Engineer: What surface does this nanobody cover?

Analyst: A patch of loops, strands and helices on the HIN-200 domain of Macaca fascicularis myeloid cell nuclear differentiation antigen. The structures and changes in binding are all predicted, not measured.

Engineer: The target sequence is: AQCQVDTRRNVPQKDPVTVMVLKATAPFKYESPEHGKSTMFHATVASKTQYFHVKVFDISLKEKFIRKKVITISDYSECKGVMEIKEASSVSDFDQNFEVPNRIIEIANKTPKISQLYKQASGTMVYGLFMVQKKSIHKKNTIYEIKDNTGSMDVVGNGKWHNIKCEKGDKLRLFCFQLRTVNRKLKLVCGSHSFIKVI

The starting binder, numbered sequentially rather than by an antibody scheme, is: QVQLVESGGGLVQAGGSLRLSCAASGSTLSDYVVGWYRQAPGKQRELVAAILTDGDTYYGDFVKGRFTISRGNAKNTVYLQMNSLSVEDTAVYYCAALRLGPGVASRQYWGQGTQVTVSS

Modelled complex:
């Protein structure tokens, strides 16, 4: 089990939420502990007061997750701060005007500074567009050193993210990478739901 | 981690007022979007009011100008002033806080709730 369902008695149930879609990945295959090879995609969506990173495990919903479309999501769950949409979840169109404050959209689209990542707890899920400074290919994984004007950090890619086609100066858009301490250093480590788009 | 404690609920007659408080322990709320939510028995939880980090506020349609959300001087407290209360406002009121920042998945922190009961 990757994540616990929040079943505490005094926590309110999740409300339906109306959001505008900001971006979504193409569907991709991943290894599910429960079902073996499965398909999912990531999305980022925003409401009037916040934004969400979303994992969508029902790929029939892909046409609902098109940039600028407005949808209402219900019966979703949350795992490690990330919204999860599964078979029990419902997603419907919202056919009225729905405005999201520009500030929310701006924050949702920004990449965290690497210096700020070092201030986050181990286990935190990270998203962002980062520049590759160095690529080191090993037998079963590849280390992509990312860099910005505040620092650098290693990104560990294994499985399908091992030795992807990229070089110094390319940008990697990371989805759902986990901060973990490896050899006493904080790194971004891929998990089964991680996704990389080379830009 | 942020721990939130609501207070100020209770029994009030219709037309009356209450002021709810949400206090954070061990942290300030200035970097958080803070919301008040309510849940009546058998109903879904609904947003009552929210205050963003820049001070902008949002209210549920049912509020109709009767409630005001504000940040306290101590920066670890948020208030909900509720005026002109009616029986339909009877519910458990929850405070929730979220740090809204770039590219990092965040959990929303919730208080335990405070009961508001409006008698006619």
């Amino acid at each position: 089990a990757q994540c616990q369902v929040d079943t505490r008695r005094n926590v309110p149930q999740k409300d339906p939420v109306t959001v505008m879609v900001l971006k979504a990945t193409a569907p991709f295959k991943y290894e599910s502990p429960e079902h073996g090879k499965s398909t999912m995609f990531h999305a980022t969506v925003a409401s009037k007061t916040q934004y969400f990173h979303v994992k969508v495990f029902d790929i029939s919903l892909k046409e609902k997750f098109i940039r600028k479309k407005v949808i209402t999501i219900s019966d979703y769950s949350e795992c490690k701060g990330v919204m999860e949409i599964k078979e029990a979840s419902s997603v419907s169109d919202f056919d009225q005007n729905f405005e999201v404050p520009n500030r929310i959209i701006e924050i949702a689209n920004k990449t965290p500074k690497i210096s700020q990542l070092y201030k986050q707890a181990s286990g935190t899920m990270v998203y962002g567009l980062f520049m590759v400074q160095k690529k080191s290919i090993h037998k079963k994984n590849t280390i992509y050193e990312i860099k910005d004007n505040t620092g650098s950090m290693d990104v560990v890619g294994n499985g399908k993210w091992h030795n992807i086609k990229c070089e110094k100066g390319d940008k990697l858009r990371l989805f759902c990478f986990q901060l973990r301490t490896v050899n006493r250093k904080l790194k971004l480590v891929c998990g089964s739901h991680s996704f990389i788009k080379v830009i | 981690q942020v721990q939130l404690v609501e207070s100020g609920g209770g029994l009030v007659q219709a037309g009356g007022s209450l002021r709810l408080s949400c206090a954070a322990s061990g942290s300030t709320l200035s970097d958080y979007v803070v919301g008040w939510y309510r849940q009546a028995p058998g109903k879904q939880r609904e947003l009552v009011a929210a205050i963003l980090t820049d001070g902008d506020t949002y209210y549920g349609d049912f509020v109709k100008g009767r409630f005001t959300i504000s940040r306290g001087n101590a920066k670890n407290t948020v208030y909900l002033q509720m005026n002109s209360l009616s029986v339909e406002d009877t519910a458990v009121y929850y405070c929730a806080a979220l740090r809204l920042g770039p590219g990092v998945a965040s959990r929303q922190y919730w208080g335990q709730g405070t009961q508001v009961t409006v008698s006619s």

Each design is compared with the parent sequence, the best so far. What does T53Q+L100Y+G103I do?

Analyst: Binder Thr53 has no steady partner. In CDR3, Leu100 touches target Gln50, Tyr51 and Ile107, and Gly103 hydrogen-bonds to target Tyr51 and Tyr127. The design ranks lower. It docks differently, with Gln53 and Ile103 against target Gln116 and Tyr100 bonding to target Glu78, perhaps to accommodate the added bulk.

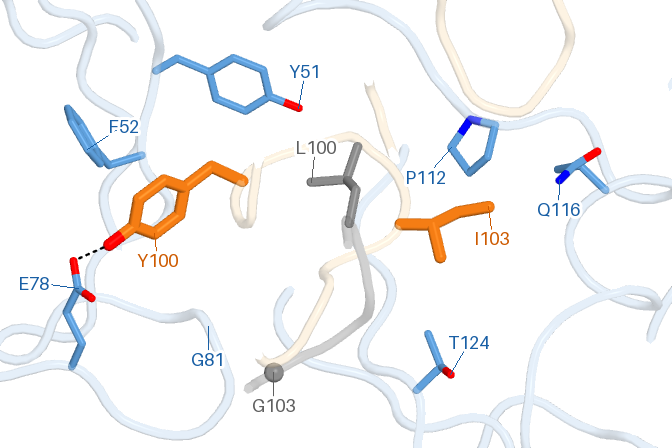
L100Y+G103I near target Tyr51, Glu78 and Gln116, with old side chains gray, new ones orange and target residues blue. Dashes in these pictures mark polar contacts in a single prediction; the discussion ignores those that don't recur across predictions.

Engineer: And D54K+Y58M+V104T?

Analyst: Binder Asp54 forms a salt bridge with target Arg103, Tyr58 grazes target Lys48, Thr49 and Pro101, and Val104 touches target Pro112, Gln120 and Thr124. The predicted effect is strongly negative. Met58 meets target Lys48 and Thr104 keeps target Thr124, while Lys54 sits near the positive Arg103, so repulsion probably contributes.

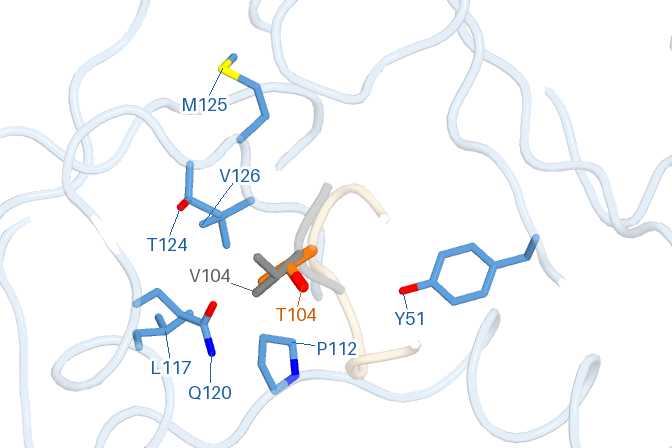
V104T beside target Tyr51, Pro112 and Thr124.

Engineer: What about G103D+S106T+R107L?

Analyst: Binder Gly103 bonds through its backbone, Ser106 brushes target Glu78 and Gly81, and Arg107 has no lasting contact. This ranks far worse. Asp103 moves to target Gln116 and Gln120, and the other new residues contribute little contact. The shifted binder loses its bridge to target Arg103, a plausible cost.

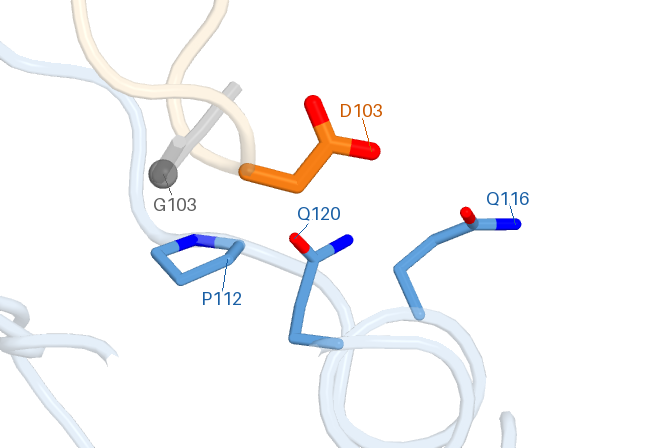
G103D beside target Pro112, Gln116 and Gln120.

Engineer: How does V33S+G103Y+V104R fare?

Analyst: Binder Val33 grazes target Thr49, while Gly103 and Val104 hold target Tyr51, Tyr127 and the Pro112 patch. It ranks far lower. Ser33 finds no partner, Tyr103 bonds to target Gln120 and Arg104 pairs with target Glu78. These gains apparently cannot offset a shift that breaks the bridge to target Arg103.

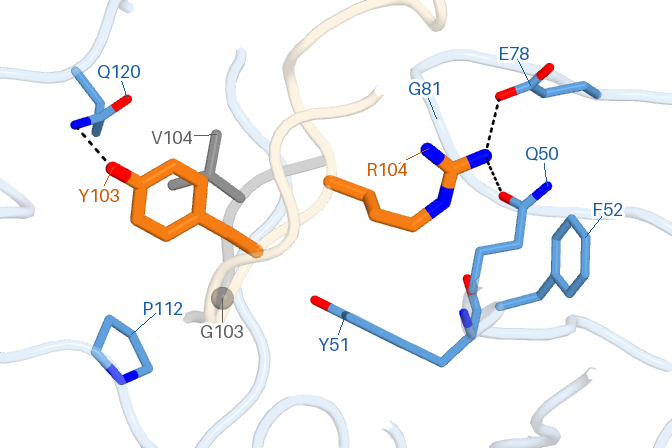
G103Y+V104R near target Tyr51, Glu78 and Gln120.

Engineer: And D54Y alone?

Analyst: Replacing the aspartate paired with target Arg103 is predicted to impair binding greatly. Binder Tyr54 still hydrogen-bonds to that arginine, but the pose moves and binder Gly103 loses its backbone bonds. The charge pair may help position the whole interface.

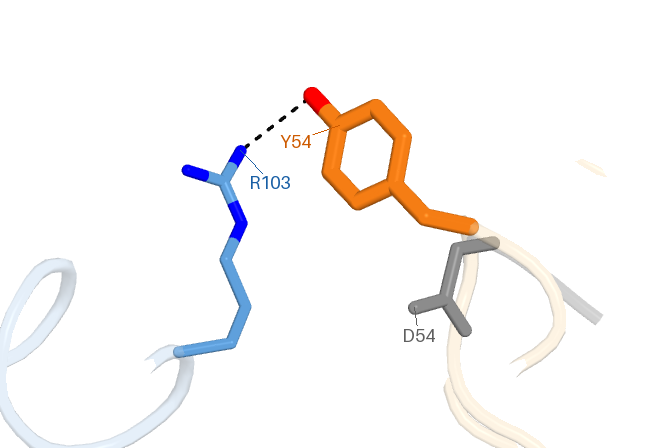
D54Y beside target Arg103.

Engineer: What happens with T53W+L100K+A105K?

Analyst: Binder Thr53 is unengaged, Leu100 lies against target Gln50, Tyr51 and Ile107, and Ala105 touches target Gly81 and bonds to the target's Met125 backbone. The design ranks far worse. Its placement is too uncertain for contacts to explain why.

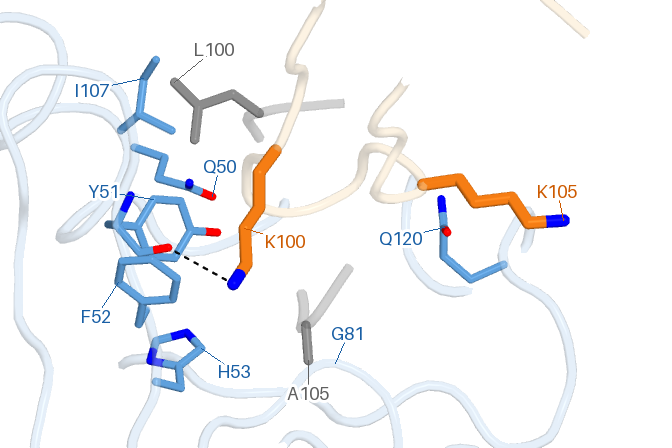
L100K+A105K with target Gln50, Tyr51 and Gly81.

Engineer: And T53E?

Analyst: The threonine has no steady contact to lose, and the predicted effect is neutral. Binder Glu53 takes over the salt bridge to target Arg103 from binder Asp54, suggesting that either position can supply the charge.

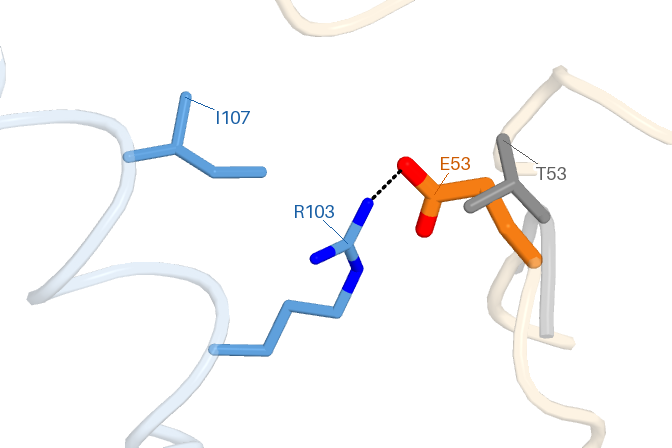
T53E near target Arg103 and Ile107.

Engineer: What of P102L+A105Q+S106A?

Analyst: Binder Pro102 rests on target Lys110 and Pro112, with Ala105 and Ser106 near target Gly81. This ranks much lower. Leu102 moves to target Gln116, Gln105 bonds to target Gln50 and Tyr51, and Ala106 is unengaged. The displacement, which breaks the bridge to target Arg103, may be responsible.

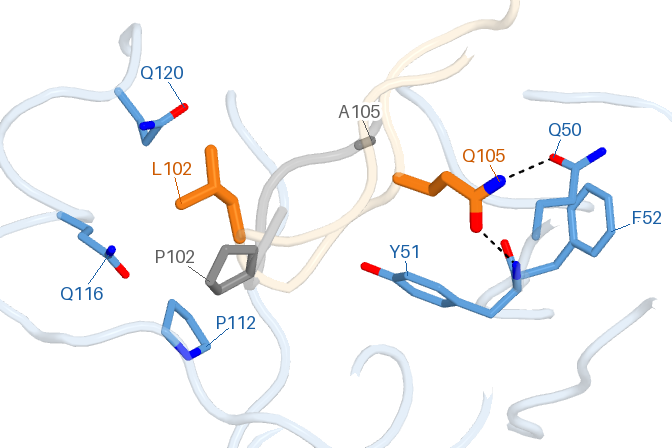
P102L+A105Q near target Gln50, Tyr51 and Gln116.

Engineer: How about L98V+V104M+S106P?

Analyst: Binder Leu98 touches target Gln50, Val104 sits by target Gln120 and Thr124, and Ser106 only skims the surface. The design ranks higher and becomes the parent sequence. Val98 and Met104 keep those partners, while the Met104 backbone and Pro106 both engage target Tyr51. That may outweigh a lost backbone bond to target Met125, though no substitution can be credited alone.

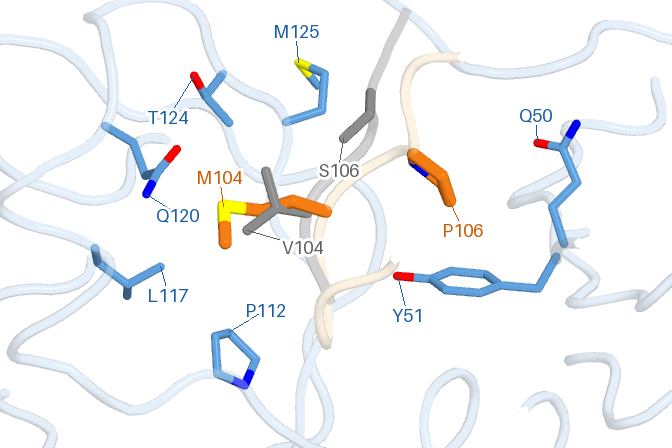
V104M+S106P beside target Tyr51, Gln120 and Thr124.

Engineer: What does V33T do?

Analyst: Binder Val33 now rests against target Thr49. The predicted effect is strongly negative. Thr33 keeps that contact, so local packing explains little. Elsewhere, binder Arg45 approaches target Arg9, possibly adding repulsion.

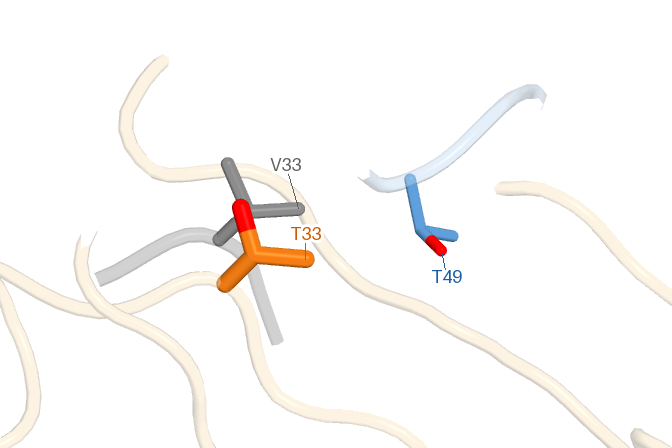
V33T beside target Thr49.

Engineer: And Y58L+A105E+P106W?

Analyst: The old residues touch target Pro101, Gly81 and Tyr51, respectively. This ranks far worse. Binder Leu58 adds target Lys48, Glu105 makes scant contact, and Trp106 spreads over target Gln50, Tyr51 and Ile107. The larger CDR3 side chains may drive the accompanying shift, which costs the bridge to target Arg103.

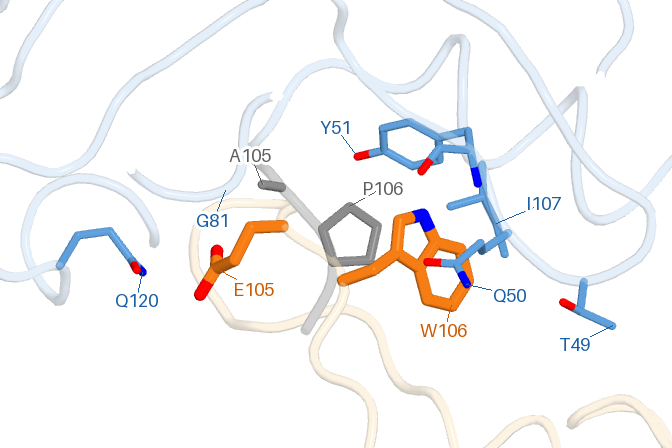
A105E+P106W near target Gln50, Tyr51 and Ile107.

Engineer: Where does L52F+M104I+P106N land?

Analyst: Binder Leu52 touches target Pro101, Met104 target Gln120 and Thr124, and Pro106 target Tyr51. It ranks about the same, so the parent sequence stays. Phe52 adds target Arg103 and Ile104, binder Ile104 loses target Gln120, and Asn106 hydrogen-bonds to target Tyr51. Gains and losses seem to cancel.

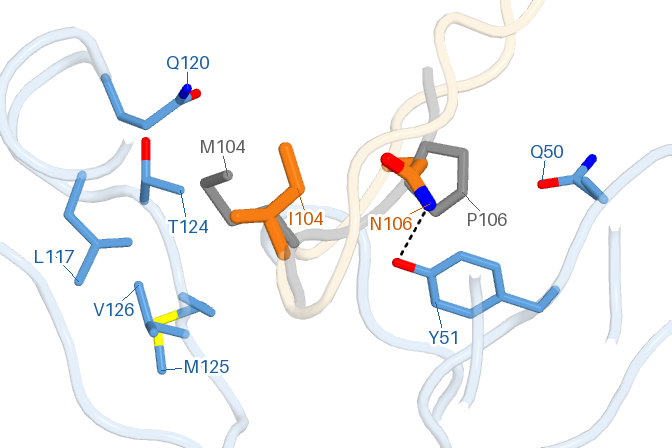
M104I+P106N beside target Tyr51, Gln120 and Thr124.

Engineer: And Y58V?

Analyst: Binder Tyr58 leans on target Pro101. The substitution is predicted to improve binding and is carried forward. Val58 touches target Lys48 instead. A compact side chain may fit better, although methionine and leucine appear only alongside other substitutions and cannot be compared directly.

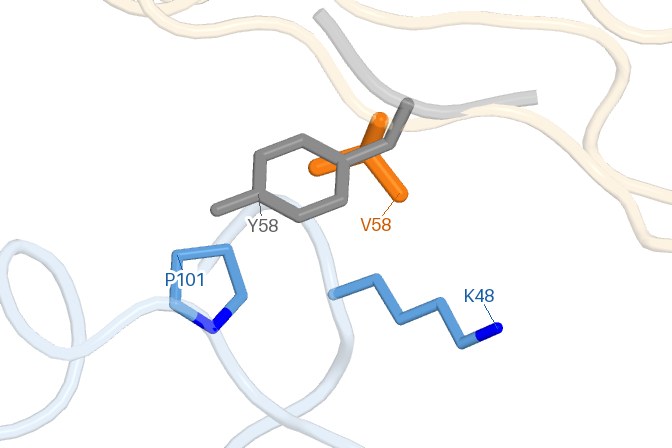
Y58V near target Lys48 and Pro101.

Engineer: What about G103V+M104Q+A105N?

Analyst: Binder Gly103 bonds to target Tyr127, Met104 contacts target Tyr51, Gln120 and Thr124, and Ala105 touches target Gly81. The ranking is essentially unchanged, and the parent sequence stays. In a shifted pose, Asn105 is unengaged, but Val103 covers target Pro112 and Gln120 and Gln104 bonds to target Tyr51, which may compensate.

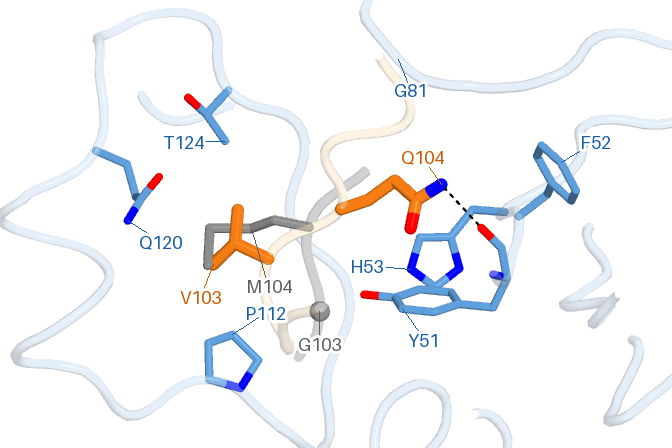
G103V+M104Q near target Tyr51, Pro112 and Gln120.

Engineer: And V34T+P102V+P106S?

Analyst: Binder Val34 has no steady partner, Pro102 lies along target Lys110, Thr111 and Pro112, and Pro106 touches target Tyr51. The design ranks slightly better and is kept. Thr34 remains unengaged, Val102 keeps the same partners and Ser106 only brushes the target, so the contacts leave the gain unexplained.

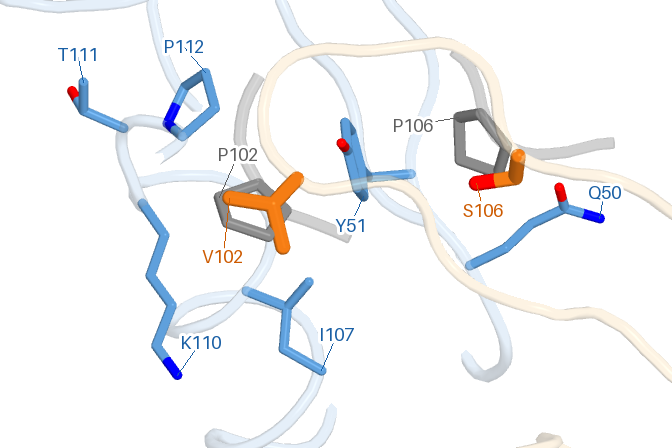
P102V+P106S near target Tyr51, Lys110 and Pro112.

Engineer: Which design is best overall?

Analyst: The one carrying V34T+Y58V+L98V+P102V+V104M, with position 106 back to serine. It ranks far higher than the start and has a confidently predicted interface: QVQLVESGGGLVQAGGSLRLSCAASGSTLSDYVTGWYRQAPGKQRELVAAILTDGDTVYGDFVKGRFTISRGNAKNTVYLQMNSLSVEDTAVYYCAAVRLGVGMASRQYWGQGTQVTVSS

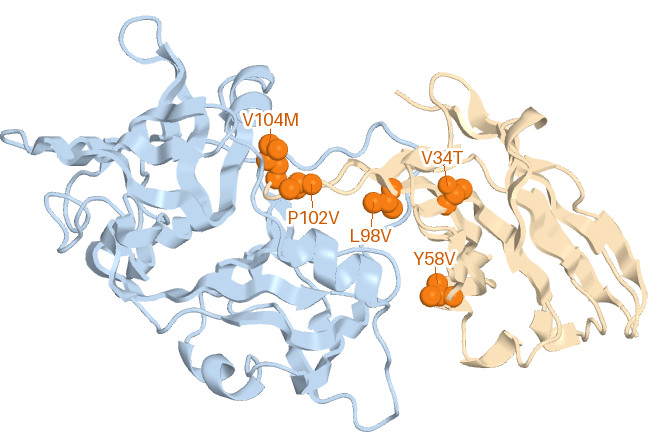
The final complex, with the target pale blue, the binder pale orange and side chains differing from the start as orange spheres.

Engineer: What does this target want from a binder?

Analyst: The predictions favor a CDR3 whose backbone bonds to target Tyr51 and Tyr127, flanked by nonpolar side chains: Val98 and Leu100 on target Gln50, Val102 along target Lys110 to Pro112, and Met104 against target Leu117, Gln120 and Thr124. They also favor valine at binder positions 33 and 58, and an acidic residue at 53 or 54 near target Arg103, although the final model shows packing and a hydrogen bond there instead of a salt bridge.

They disfavor threonine at binder position 33 and removing the acid at 54. Most combinations putting bulky or charged residues into positions 100 to 106 also rank lower, often with the binder displaced.